The target is a response regulator receiver protein from Methanomicrobiaceae.

Target sequence: MALILIVDDSQFQRTTISSILKKSGHEVIPAKGGVEGIELAIEKKPDLIILDLLMPEFDGFEVLKELKRKSVDIPVLIASADIQDTSHDLCMELGAADFINKPINHDKLTTAINRILGSRD

Starting nanobody, numbered sequentially along the chain: QVQLQESGGGLVQAGGSLRLSCAVSGITFSKSDLYWYRQAPGKQRELVAIIGSKGATRYADSAKGRFTISRDNTKNTVYLQMDNLKPEDTAVYYCNALLGPDDYWGQGTQVTVSS

All structures and outcomes here are computed, and none has been tested by experiment.

## Position 35 in CDR1

Swapping the binder's Y to F at position 35 is predicted to destabilize the complex relative to the starting design, which remains the template. Both rings pack against target K65, so the contacts do not explain the cost of removing the hydroxyl.

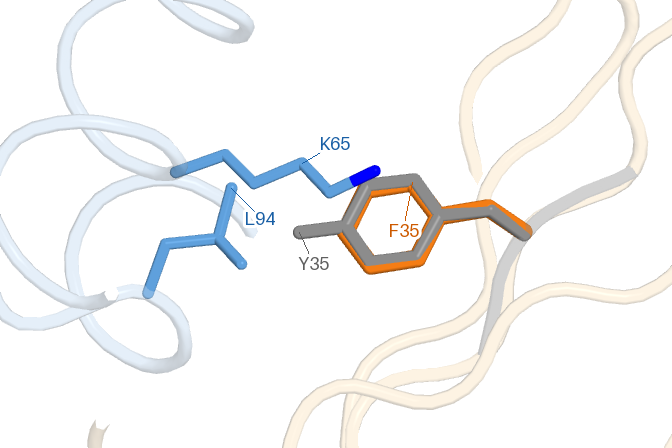
Y to F at position 35 near target K65 and L94, with the old side chain gray, the new one orange and target residues blue. Here and below, any dashes link polar atoms that lie close in one sampled model; the text goes by what most predictions agree on, which may be fewer bonds.

## Positions 54 and 100

This mutant combines K to R at position 54 in CDR2 with G to R at position 100 in CDR3, and ranks worse. R54 keeps the lysine's packing and backbone hydrogen bond with target E93. R100 packs on target K68, which glycine only grazed, and forms a salt bridge with D73. However, binder R58 loses a hydrogen bond to target S87, and binder P101 leaves target R69. Neither swap can be blamed individually.

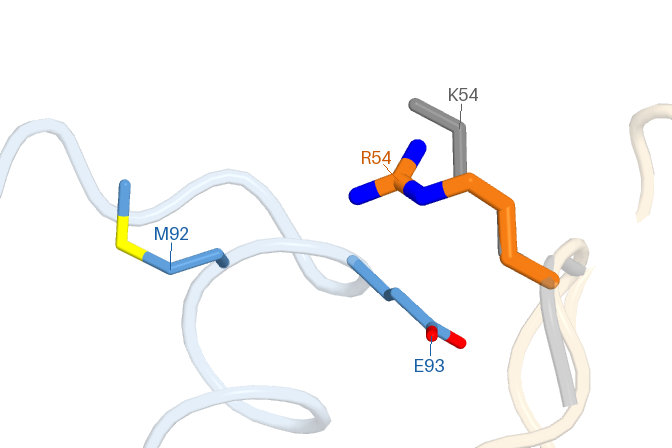
K to R at position 54, beside target M92 and E93.

## Position 98 in CDR3

Changing L to F at position 98 leaves the ranking about the same, and the template stays. The ring covers the same target residues as leucine: K65, K68 and R69. Binder D103 gains a salt bridge with K65, perhaps offset by binder D33, which loses its bridge with K68 and lies near the like charge of target E93.

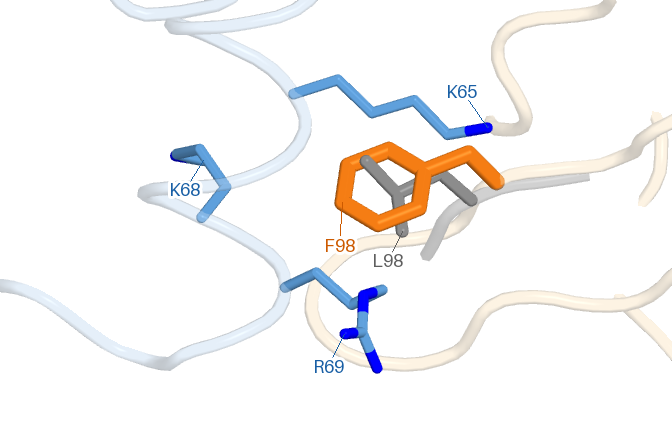
L to F at position 98, with target K65, K68 and R69.

## Position 58 in CDR2

R to E at position 58 is expected to hurt severely, and the mutant cannot be placed reliably on the target. Arginine packs against target F61 and L90, forms a salt bridge with D82 and hydrogen-bonds to S87. Glutamate would probably be repelled by D82.

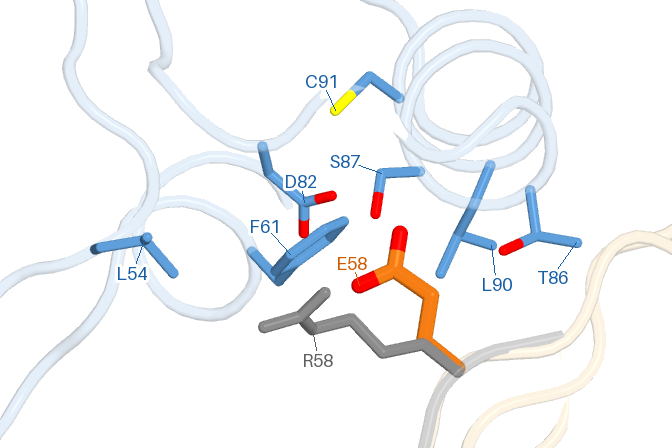
R to E at position 58, overlaid on the template's pose near target F61, D82, S87 and L90.

## Positions 57 and 101

Together, T to Y at position 57 in CDR2 and P to W at position 101 in CDR3 rank worse than the template. Tyrosine, like threonine, only skims target T86 and L90. Tryptophan rests on target K68 where proline rested on R69, and binder L98 also loses R69. Uncovering that arginine may matter, although the swaps are not separated.

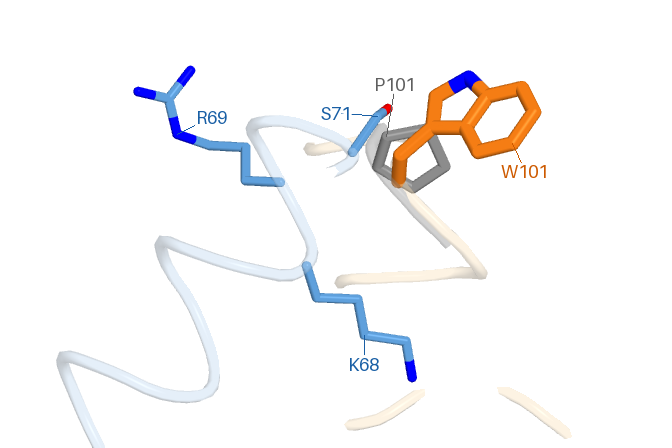
P to W at position 101, near target K68, R69 and S71.

## Histidine at position 58

R to H at position 58 is predicted to stabilize the complex, and this mutant becomes the template. Histidine keeps the packing on target F61 and L90 but gives up the polar bonds to D82 and S87. Those bonds are evidently dispensable in the model, and a compact, mostly neutral ring may fit better beside F61.

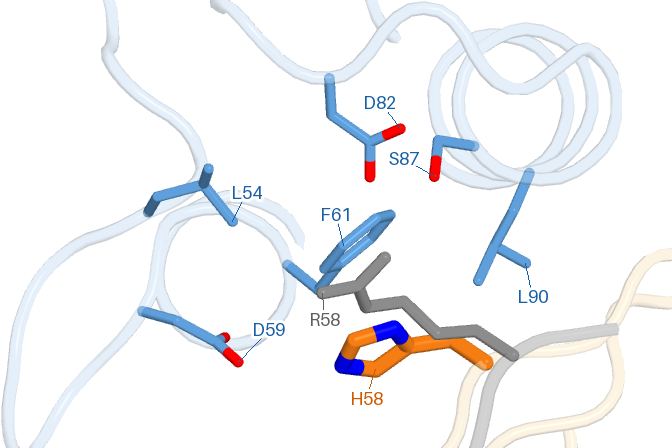
R to H at position 58, among target D59, F61, D82, S87 and L90.

## Position 55 in CDR2

With G to A at position 55, the ranking is essentially unmoved, so glycine stays. Both residues make only glancing contact with target E93, leaving the added methyl little to do. A salt bridge appears between binder D103 and target R69 without evident benefit.

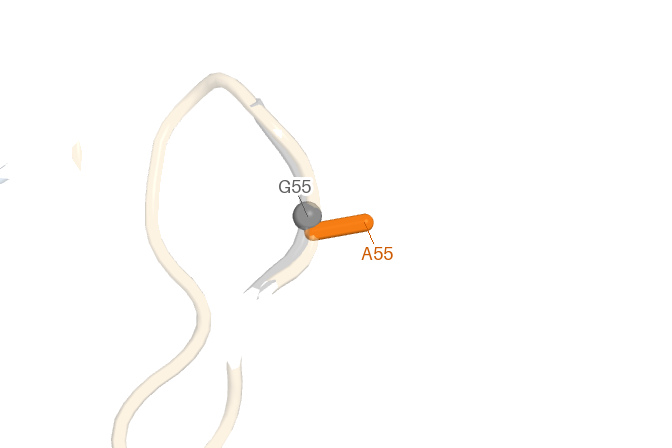
G to A at position 55, with no target residue near enough to draw.

## Position 96 in CDR3

The swap of N to S at position 96 is expected to hurt. Both residues hydrogen-bond to target K65. The longer asparagine may offer better geometry, but the contacts do not settle this.

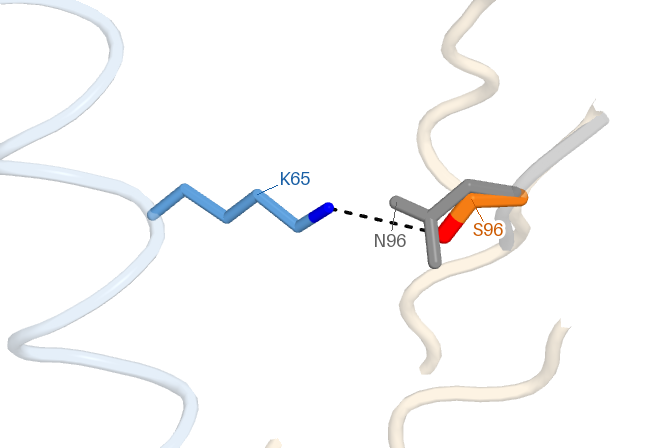
N to S at position 96, beside target K65.

## Position 35 with H58 present

On the H58 template, Y to F at position 35 ranks better and is carried forward. The ring still packs on target K65. Elsewhere, binder H58 loses target L90, binder L98 loosens from K65 and K68, and binder D33 approaches E93, none of which explains a gain. The same swap ranked worse alongside R58, so its effect appears to depend on the rest of the binder.

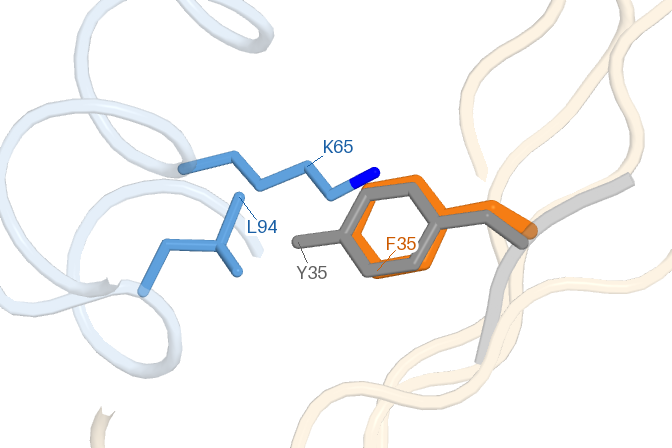
Y to F at position 35 on the H58 template, with target K65 and L94.

## Position 103 in CDR3

Replacing D with K at position 103 is predicted to destabilize the complex greatly, leaving no trustworthy pose. Aspartate lies against target R69 and has formed salt bridges with it or K65 in earlier mutants. Lysine would bring a positive charge to an already positive patch.

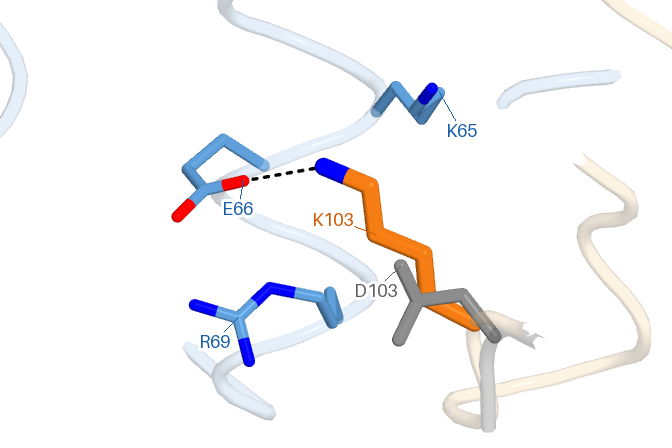
D to K at position 103, near target K65, E66 and R69.

## Glutamate at position 35

F to E at position 35 ranks far worse, and its binding mode is uncertain. Although glutamate could in principle pair with target K65, both tyrosine and phenylalanine pack against that residue. The site seems to need a broad ring along the lysine's hydrocarbon stem more than an opposite charge.

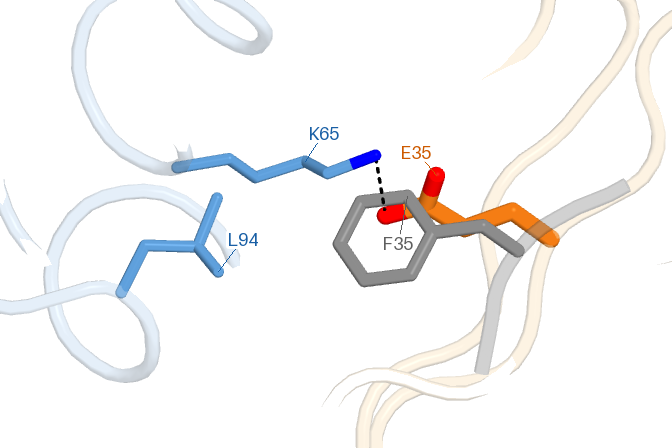
F to E at position 35, with target K65 and L94.

## Isoleucine at position 101

P to I at position 101 is expected to hurt. Proline packs on target R69, whereas isoleucine merely brushes K68, R69 and S71. Binder D33 gains packing on target E93, but binder K54 loses its hold there. As with the tryptophan mutant, packing on R69 is lost, suggesting that proline holds the loop in a useful shape.

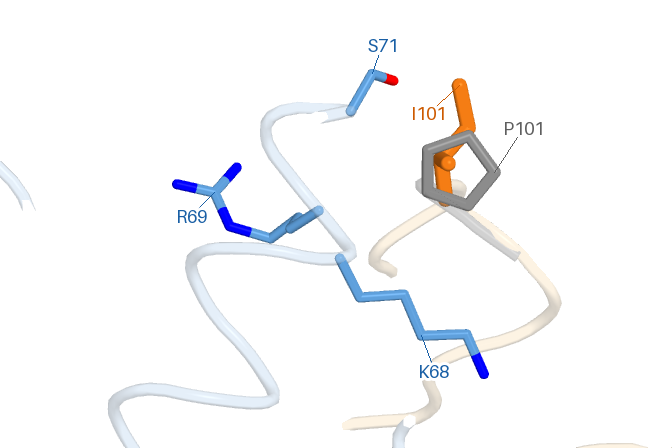
P to I at position 101, beside target K68, R69 and S71.

## Position 50 in CDR2

A large destabilization is predicted for I to E at position 50, with no dependable placement of the binder. Isoleucine sits against the hydrophobic target residues F61 and L90, where burying a carboxylate would probably be costly.

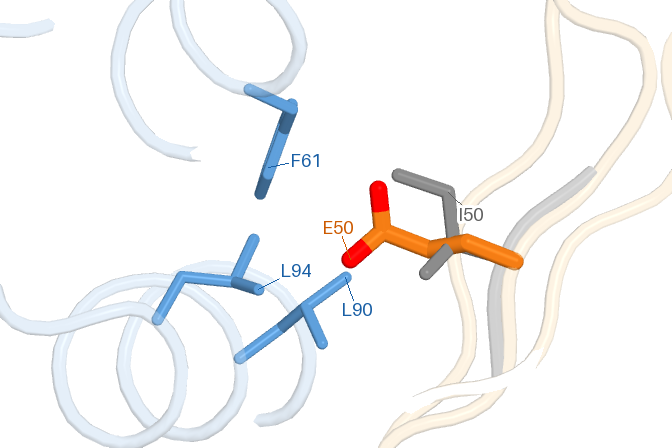
I to E at position 50, superimposed on the template's pose with target F61, L90 and L94.

## Glutamate at position 100

The mutant with G to E at position 100 ranks far worse. Glutamate packs on target K68, which glycine scarcely reaches, but forms no salt bridge. Binder K54 again loses target E93 while binder D33 packs against it. The arginine mutant also gained contact here and fell in rank, so the loop may depend on glycine's small size or backbone freedom.

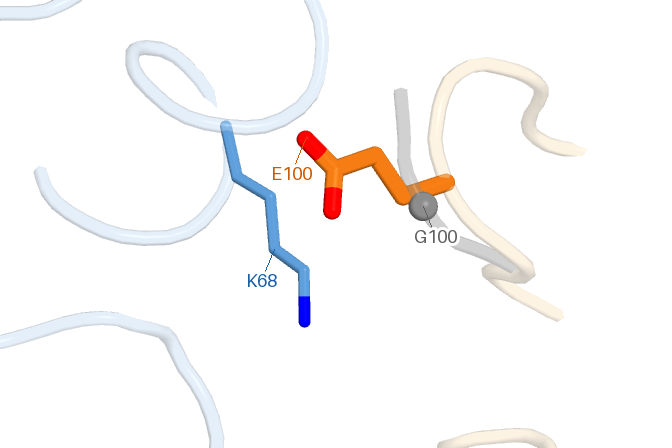
G to E at position 100, next to target K68.

## Positions 33 and 98

D to I at position 33 in CDR1, together with L to F at position 98, is predicted to stabilize the complex and gives the new template. Isoleucine removes a negative charge near target E93 and packs on both E93 and L94. F98 lies against target K65, K68, R69 and L94, where this template's leucine makes little contact. Binder D103 gains a salt bridge with K65, although binder K54 loses E93. F98 alone was neutral on the starting design, but neither swap is isolated here, so the credit belongs to the pair.

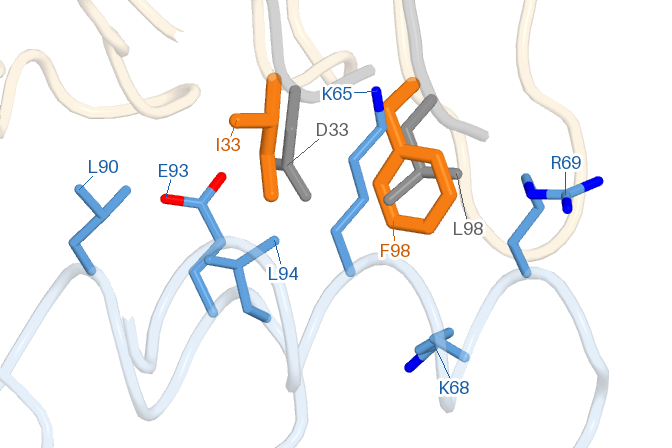
D to I at position 33 and L to F at position 98, with target K65, K68, R69, L90, E93 and L94.

## Positions 35 and 58

Combining F to Y at position 35 with H to K at position 58 is expected to hurt, and the template is retained. Packing on target K65 and F61 persists, but the hydrogen bond that H58 makes to target D59 in this template disappears. Either that loss or the restored hydroxyl could contribute.

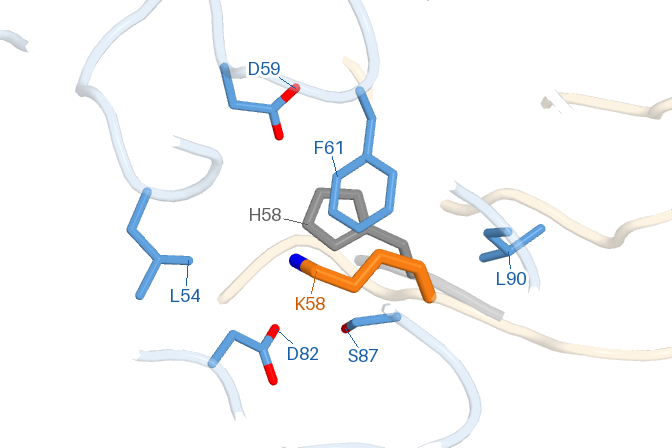
H to K at position 58, near target D59, F61, D82 and L90.

## The resulting design

The best design carries I33, F35, H58 and F98. It ranks far better than the start, with a confidently predicted interface.

Final sequence: QVQLQESGGGLVQAGGSLRLSCAVSGITFSKSILFWYRQAPGKQRELVAIIGSKGATHYADSAKGRFTISRDNTKNTVYLQMDNLKPEDTAVYYCNAFLGPDDYWGQGTQVTVSS

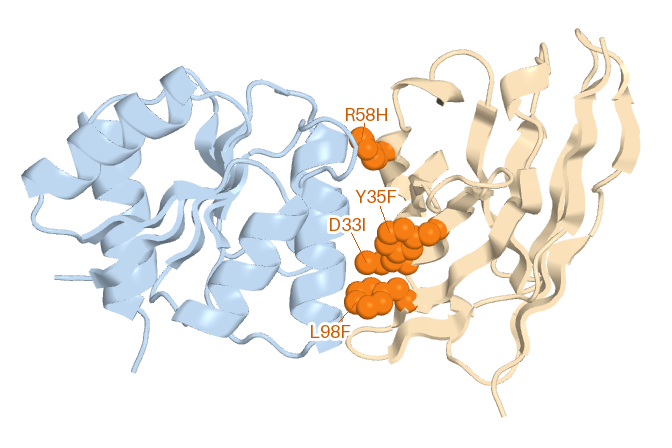
The final complex, with the target pale blue, the binder pale orange and side chains that differ from the start as orange spheres.

The predictions favor a binder that covers the target's hydrophobic F61, L90 and L94 while surrounding K65. Position 50 suits a nonpolar side chain, and position 58 a histidine that packs on F61 and can hydrogen-bond to D59. Around K65, the preferred arrangement is an aromatic ring at 35 (phenylalanine once H58 is present), hydrogen bonds from Y37 and N96, and a salt bridge from D103. The hydrophobic pair I33 and F98 extends the packing across E93, L94, K68 and R69, while binder S53 hydrogen-bonds to E93.

The models also favor keeping G100 and P101 in CDR3. They argue most strongly against glutamate at 35, 50, 58 or 100, and against lysine at 103, which faces the target's positive patch.